# Fitting a helical minibinder to a patch of aromatic and polar residues

How does a binder cover exposed aromatic rings while satisfying the polar and charged groups right beside them? Rings favor hydrophobic neighbors, whereas polar groups need new partners when they lose their water. That was the problem posed by our target, a helix-turn-helix domain-containing protein from Mycobacteriales.

The target sequence: MRRASTGIVPTEDNNMHKPEEPHYRGEQAAAERIAEKYGVRCSSRFVKTETESGRLAVVIFAHQRWYAESDLDAWFASKRKVLSTGGAA

The starting 84-residue minibinder: PSARERPLTARDAQRLLRFVRRFNRMIDELARRHAAGQGAVGRMSDAEFEAFRQRQVDANNADIEAYLARYGMTLSEFIARHLQ

Structure prediction before any mutation:
């Protein structure tokens, strides 16, 4: 055990920790984010199916599914196959 | 934000992760007993056990969220920082 209680470490701990990306808790939150960001309606059940098939990456923490923003982005890009649609509207 | 009222120390984060590991082991043990037909959980149908498990998970995550909120941190932020 370090002497953290007596050793004040004034190094970079005061530089603030910056979250790298948001994580969404559960399939419902992921579905809501997908609708907001990509304009595609999908159910939480569809998100669950895509997760269980392995097509949508997930982080398991405390027996709960969490979806990183970057994982949703990669999933959406893969789903569209990026066929040069010339501006996905 | 640059001015949090109470930062979550590395020791605090490690304690939380240890608690989560103990919780995971408890849930896994209950799942093993369910599959083996042992104890109260062994008498549950698969659907009943899944609902029971989800209730335990929801309660545990709510406790974690409440704890982290005292430090001005969301669970999403905690996961991004420590499971990144």
């Amino acid at each position: 055990m370090r002497r953290a209680s007596t050793g004040i470490v004034p190094t970079e701990d005061n530089n603030m920790h910056k979250p790298e990306e948001p994580h969404y808790r559960g399939e419902q939150a992921a579905a809501e984010r997908i609708a907001e960001k990509y304009g595609v309606r999908c159910s939480s059940r569809f998100v669950k199916t895509e997760t269980e098939s392995g097509r949508l990456a997930v982080v398991i923490f405390a027996h709960q599914r969490w979806y990183a923003e970057s994982d949703l982005d990669a999933w959406f890009a893969s789903k569209r196959k990026v066929l040069s649609t010339g501006g996905a509207a | 934000p640059s001015a949090r009222e109470r930062p979550l120390t590395a020791r605090d984060a490690q304690r939380l992760l240890r608690f989560v590991r103990r919780f995971n082991r408890m849930i896994d043990e209950l799942a093993r007993r369910h599959a083996a037909g042992q104890g109260a959980v062994g008498r549950m149908s698969d659907a009943e056990f899944e609902a029971f498990r989800q209730r335990q998970v929801d309660a545990n995550n709510a406790d974690i969220e409440a704890y982290l909120a005292r430090y001005g941190m969301t669970l999403s932020e905690f996961i991004a920082r420590h499971l990144q």

All structures and binding outcomes here were computed, and none was measured. Each design was made from, and compared with, the best so far, which I'll call the template. Substitutions were always in the binder, and target residues are identified as such.

## Arginine 11 to tyrosine, valine 20 to lysine, glutamine 54 to glycine, asparagine 61 to glutamine

These substitutions were tried together, and binding dropped sharply, per the model. Val20 had rested against target Phe61 and Ala62, and Gln54 had hydrogen-bonded to target Gln64. Asn61 had only grazed the site, and Arg11 had made no lasting contact. The variant could not be placed reliably. A charge on a hydrophobic patch and a helix-loosening glycine were both plausible causes.

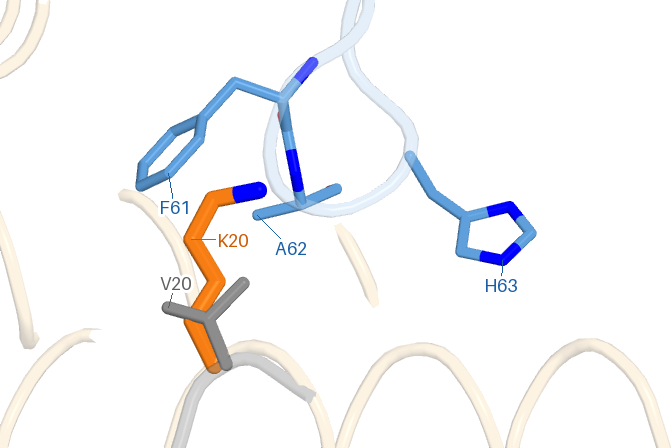
Valine 20 to lysine, overlaid on the template's pose, with the old side chain gray, the new one orange, and target Phe61, Ala62 and His63 blue. The close-ups each come from a single predicted structure, whose polar contacts are dashed; the text follows the consensus of the predictions, so the two can differ.

## Leucine 17 to aspartate, valine 57 to leucine, glutamate 77 to lysine, isoleucine 79 to proline

The predicted consequence here was much worse binding. Ile79 had nestled among target His23, Phe61 and Trp66, Val57 had met target His63 and Gln64, and Leu17 had brushed target Phe61. Glu77 had lacked a steady partner. No dependable pose emerged. Proline, which cannot donate a backbone hydrogen bond, may have disrupted helix 3, although its effect was not isolated.

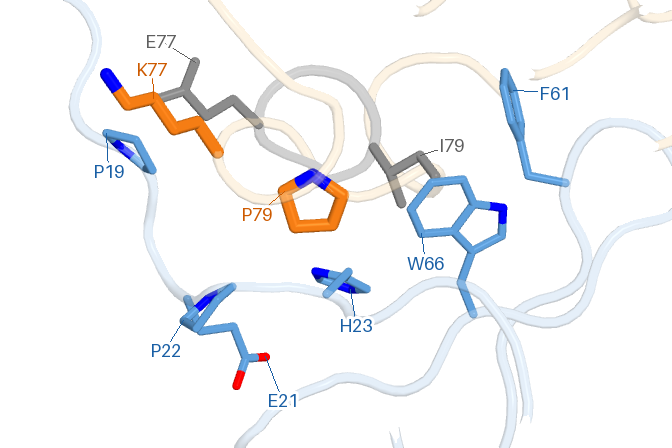
Isoleucine 79 to proline and glutamate 77 to lysine, overlaid on the template's pose near target His23, Phe61 and Trp66.

## Asparagine 61 to alanine, leucine 75 to isoleucine

With this pair, expected affinity increased greatly. Ile75 lay against target Phe61 and Trp66, as leucine had. Ala61 kept asparagine's faint contacts with target Arg25 and Gln64, but lost those with target Phe61 and Ala62, and the binder shifted.

Those contacts alone hardly explained the gain. Alanine may have steadied helix 2, or isoleucine's shape may have suited the rings better. Both substitutions were carried forward in the new template.

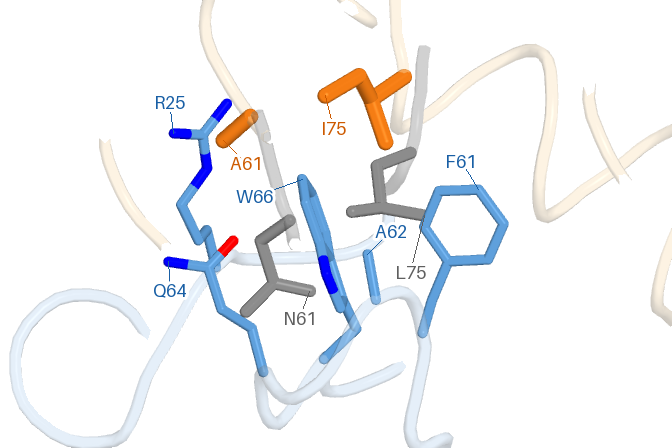
Leucine 75 to isoleucine and asparagine 61 to alanine, with target Arg25, Phe61, Gln64 and Trp66.

## Asparagine 24 to threonine, phenylalanine 78 to valine, isoleucine 79 to valine, alanine 80 to serine

When this set was tried, modelled binding fell steeply. In the template, Asn24 had touched target His63, Ala80 had touched target Glu20, and Phe78 and Ile79 had both covered target Phe61. Two smaller valines probably covered that ring less well, but there was no trustworthy pose to confirm it.

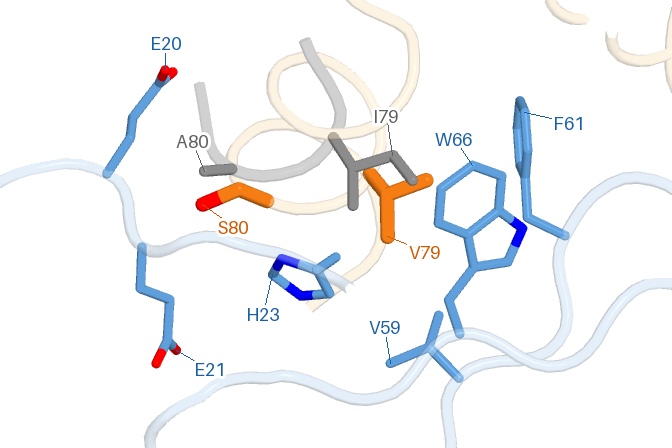
Isoleucine 79 to valine and alanine 80 to serine, with target Glu20, His23, Phe61 and Trp66.

## Leucine 17 to isoleucine, asparagine 24 to tyrosine, serine 76 to leucine, arginine 81 to serine

What followed from these substitutions was a large loss of predicted binding. Ser76 had hydrogen-bonded to the backbone of target His23, and Arg81 had formed a salt bridge with target Glu20. Neither replacement side chain could do the same job, and tyrosine may have crowded target His63. The design's placement was uncertain, so these remained inferences.

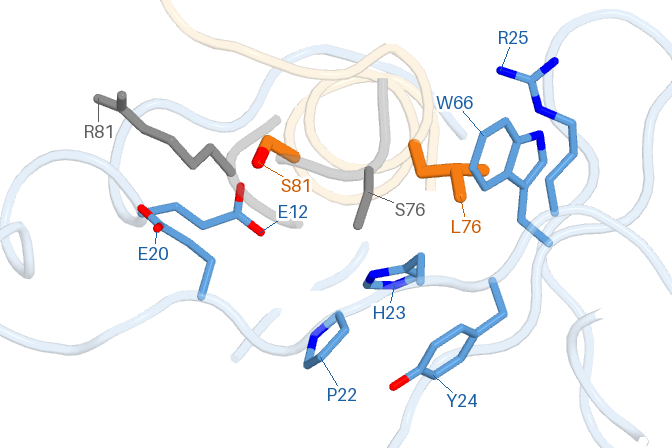
Serine 76 to leucine and arginine 81 to serine, overlaid on the template's pose near target Glu20, His23 and Trp66.

## Leucine 17 to tryptophan, valine 57 to glutamate, serine 76 to leucine, glutamine 84 to methionine

Given this combination, computed affinity decreased greatly, and no convincing pose was found. Leu17 had only skimmed target Phe61, and Gln84 target His23 and Val59. Likelier culprits were the loss, again, of the Ser76 hydroxyl and the arrival of a charge where Val57 had leaned on target His63 and Gln64.

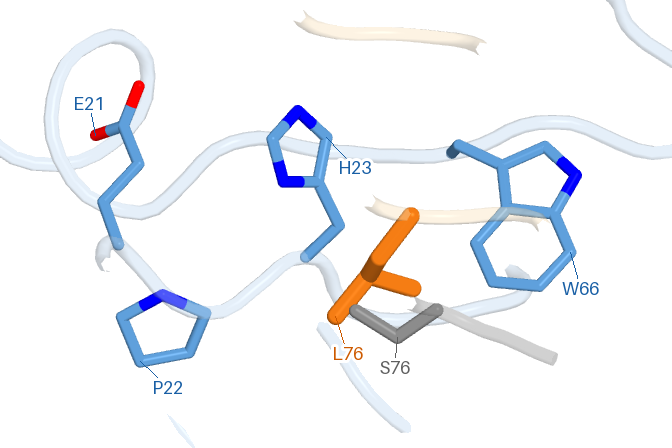
Serine 76 to leucine, with target Pro22, His23 and Trp66.

## Phenylalanine 23 to leucine, alanine 80 to leucine

This pair was tried, and binding dropped heavily in the model. Phe23 had lightly touched target Ala62 and His63, whereas Leu23 made no consistent contact. Position 80 exchanged packing against target Glu20 for glancing contacts with target Pro22 and His23. A bigger side chain there had bought no better packing, though either substitution could have caused the loss.

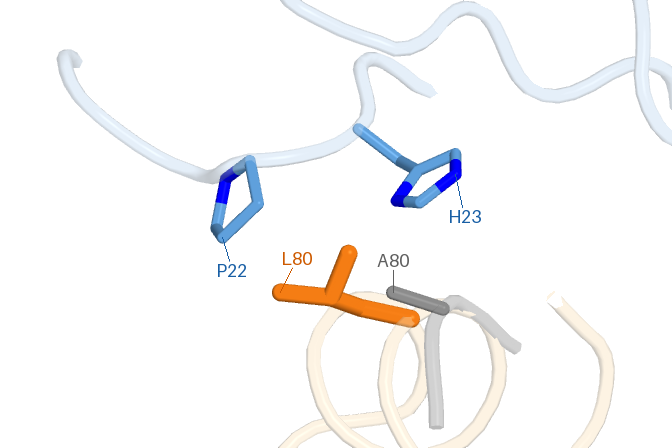
Alanine 80 to leucine near target Pro22 and His23, with the template overlaid on the new pose.

## Aspartate 28 to tryptophan, valine 57 to leucine, serine 76 to threonine, glutamine 84 to arginine

Here the consequence was far weaker predicted binding, with no reliable placement. Asp28 had hydrogen-bonded to target His63, and tryptophan replaced its small acceptor group with a bulky ring system. Threonine kept a hydroxyl for the backbone of target His23 but added a methyl group. These effects could not be separated from the added bulk at 57 or charge at 84.

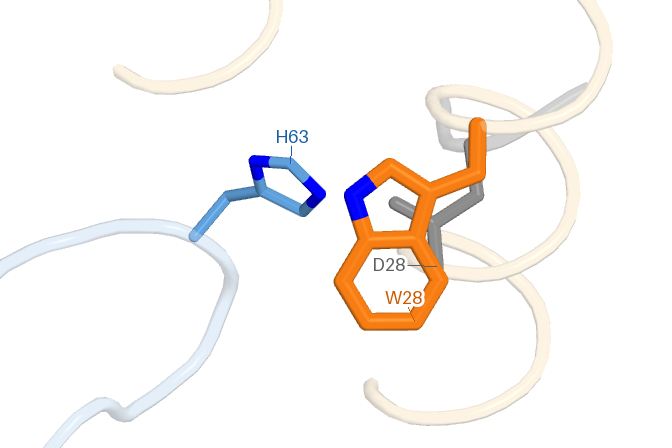
Aspartate 28 to tryptophan, overlaid on the template's pose beside target His63.

## Glutamate 5 to histidine, methionine 26 to arginine, histidine 82 to tyrosine, leucine 83 to valine

With these substitutions, expected affinity increased. Only position 83 steadily touched the target, with valine resting on target Phe61 as leucine had. The pose moved, however, and the unchanged Arg53 gained a hydrogen bond to target His63.

Perhaps the shorter valine let the binder settle differently, or the other substitutions adjusted its helices. None could be credited alone, and all four passed into the new template.

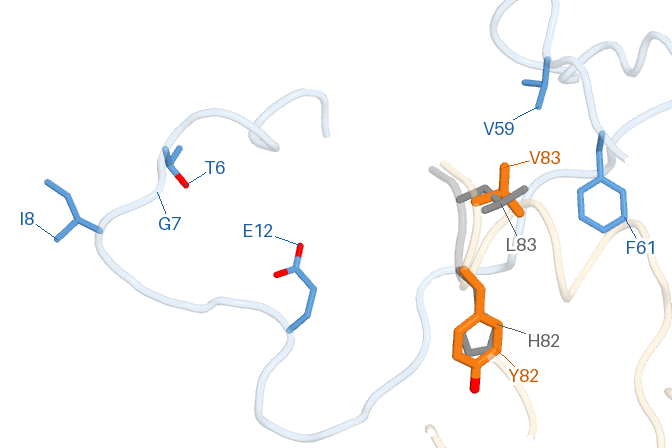
Leucine 83 to valine and histidine 82 to tyrosine, with target residues including Val59 and Phe61.

## Asparagine 24 to phenylalanine, aspartate 58 to methionine, serine 76 to valine, arginine 81 to aspartate

Trying this set sent modelled binding far down. In this template, Asn24 and Ser76 hydrogen-bonded to the target backbone at His63 and His23, respectively, which their hydrophobic replacements could not do. Aspartate reversed the charge that had paired with target Glu20, while Asp58 had merely brushed target Arg25 and Gln64. The lost polar partnerships plausibly explained why no credible pose appeared.

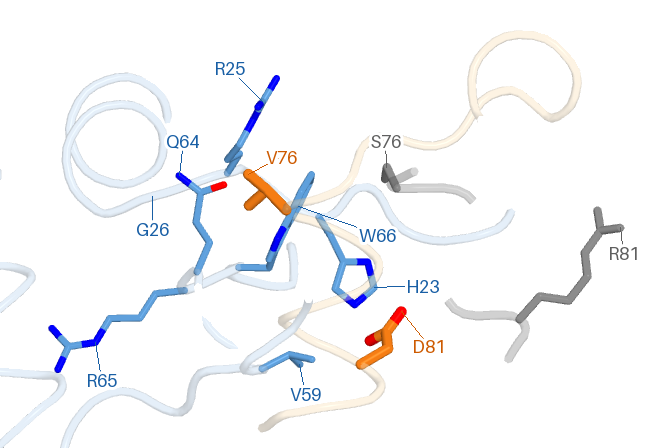
Serine 76 to valine and arginine 81 to aspartate, overlaid on the template's pose with target His23, Arg25 and Trp66.

## Isoleucine 27 to leucine, valine 57 to isoleucine

The result of this pair was worse predicted binding. Leu27 still met target His63, and Ile57 reached that residue as well as valine's partner, target Gln64. But the binder shifted, and Asn24 and Arg53 both lost their hydrogen bonds to the backbone of target His63. The extra packing apparently did not repay that loss.

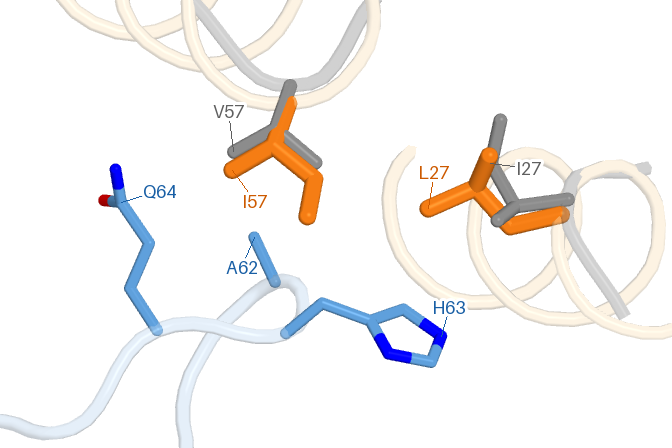
Valine 57 to isoleucine and isoleucine 27 to leucine near target His63 and Gln64, with the template overlaid on the new pose.

## Valine 57 to histidine, glutamate 65 to tryptophan

With both in place, computed affinity decreased steeply. Val57 had sat against target Gln64, and Glu65 had formed a salt bridge with target Arg25. Tryptophan removed that charge pairing, and histidine may have been too large for valine's space. The model could not position this design with confidence.

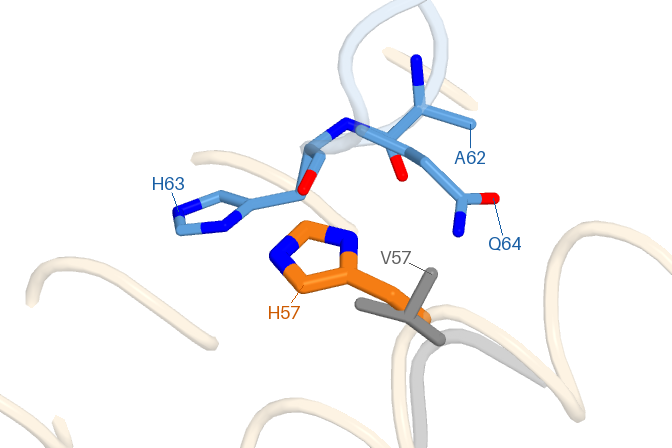
Valine 57 to histidine, overlaid on the template's pose beside target Ala62, His63 and Gln64.

## Leucine 17 to isoleucine, valine 20 to isoleucine, phenylalanine 23 to glutamine, valine 57 to alanine

These were tried together, and predicted binding fell a long way. All four positions had bordered the target stretch from Phe61 to Gln64, Val20 and Val57 closely, the others lightly. Enlarging one valine while trimming the other may have spoiled the fit, and losing Phe23 may have loosened the binder's own packing. The pose was too uncertain to tell.

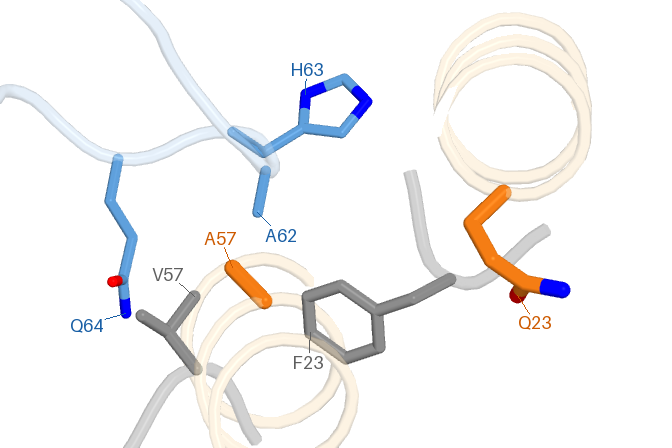
Valine 57 to alanine and phenylalanine 23 to glutamine, with target Ala62, His63 and Gln64.

## Phenylalanine 23 to tryptophan, isoleucine 79 to phenylalanine

The modelled consequence of this pair was much poorer binding. Phe79 kept all of isoleucine's target partners, His23, Val59, Phe61 and Trp66, while Trp23 had no stable contact. Yet the pose changed, and Asn24 and Arg53 lost their hydrogen bonds to target His63. Extra bulk at either position may have nudged the binder out of alignment.

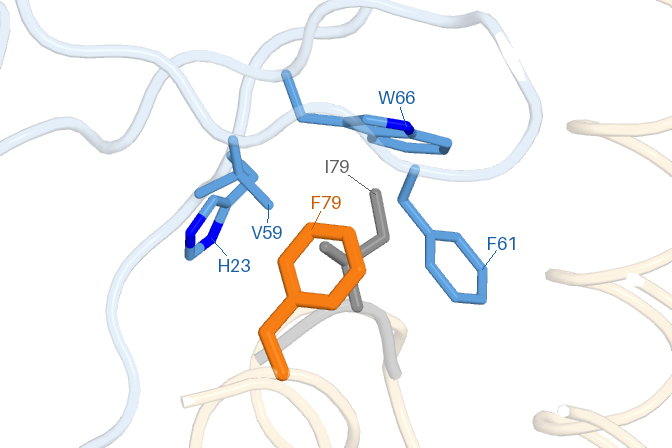
Isoleucine 79 to phenylalanine, with target His23, Val59, Phe61 and Trp66.

## Asparagine 24 to isoleucine, isoleucine 79 to tyrosine

Under these substitutions, expected affinity decreased sharply, and the placement was unresolved. Isoleucine's side chain could not reproduce the hydrogen bond from Asn24 to the backbone of target His63. Tyrosine brought a large, polar-tipped ring to the position facing target Phe61 and Trp66, where it may have fitted poorly.

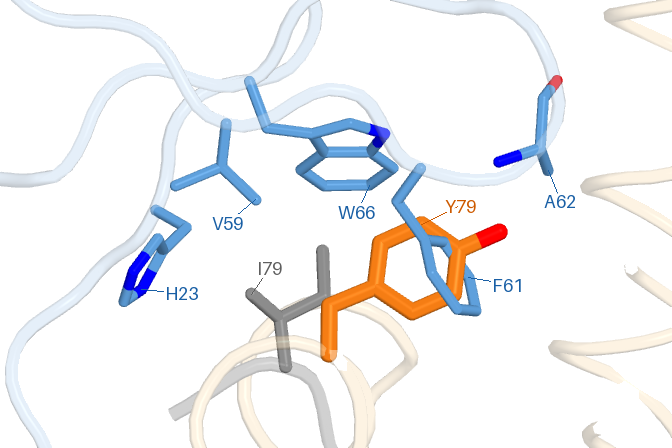
Isoleucine 79 to tyrosine, overlaid on the template's pose among target His23, Val59, Phe61 and Trp66.

## Isoleucine 27 to leucine, aspartate 28 to glutamine

When this pair was tried, binding dropped greatly, per the model. Leu27 stayed against target His63, but Gln28 lost aspartate's hydrogen bond to it. The binder moved, and Arg53 lost its bonds to that histidine's side chain and backbone. Both designs containing Leu27 had now shed hydrogen bonds here, so glutamine could not take the blame alone.

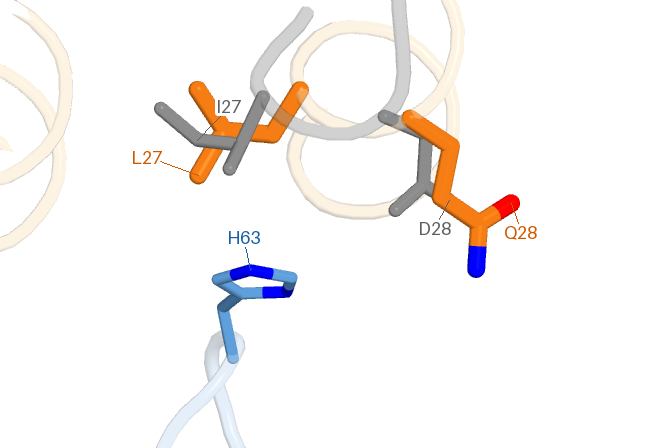
Aspartate 28 to glutamine and isoleucine 27 to leucine, beside target His63.

## The resulting design and what this target wanted

The best design combined asparagine 61 to alanine and leucine 75 to isoleucine with glutamate 5 to histidine, methionine 26 to arginine, histidine 82 to tyrosine and leucine 83 to valine. It was predicted to bind far better than the start, with a confidently modelled interface.

Its sequence: PSARHRPLTARDAQRLLRFVRRFNRRIDELARRHAAGQGAVGRMSDAEFEAFRQRQVDANAADIEAYLARYGMTISEFIARYVQ

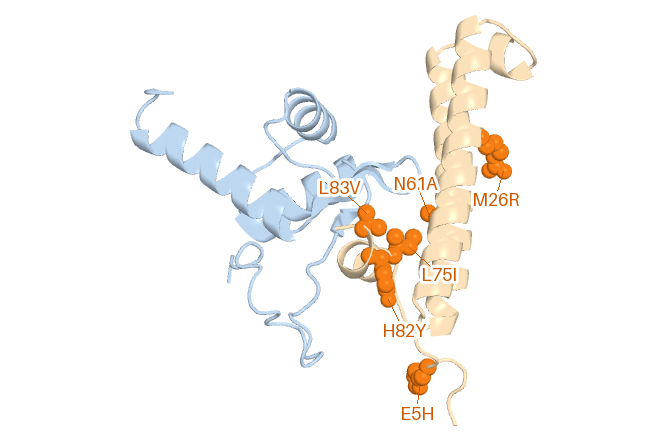
The final complex, with the target pale blue, the binder pale orange, and side chains that differ from the start as orange spheres.

So what did the predictions favor? First, hydrophobic cover for target Phe61, supplied by Val20, Ile75, Phe78, Ile79 and Val83, with both isoleucines also reaching target Trp66. Second, hydrogen-bonding side chains around target His63, namely Asn24, Asp28 and Arg53, flanked by the compact, branched Ile27 and Val57. Third, a small hydroxyl at Ser76 for the backbone of target His23, and complementary charges, Glu65 for target Arg25 and Arg81 for target Glu20.

They disfavored designs that removed those polar partners, put charges at packing positions, or replaced Val57 or Ile79 with something larger or smaller. Because substitutions always came in groups, these preferences were inferred from combinations. The predictions favored covering the rings in a way that kept the surrounding hydrogen bonds within reach.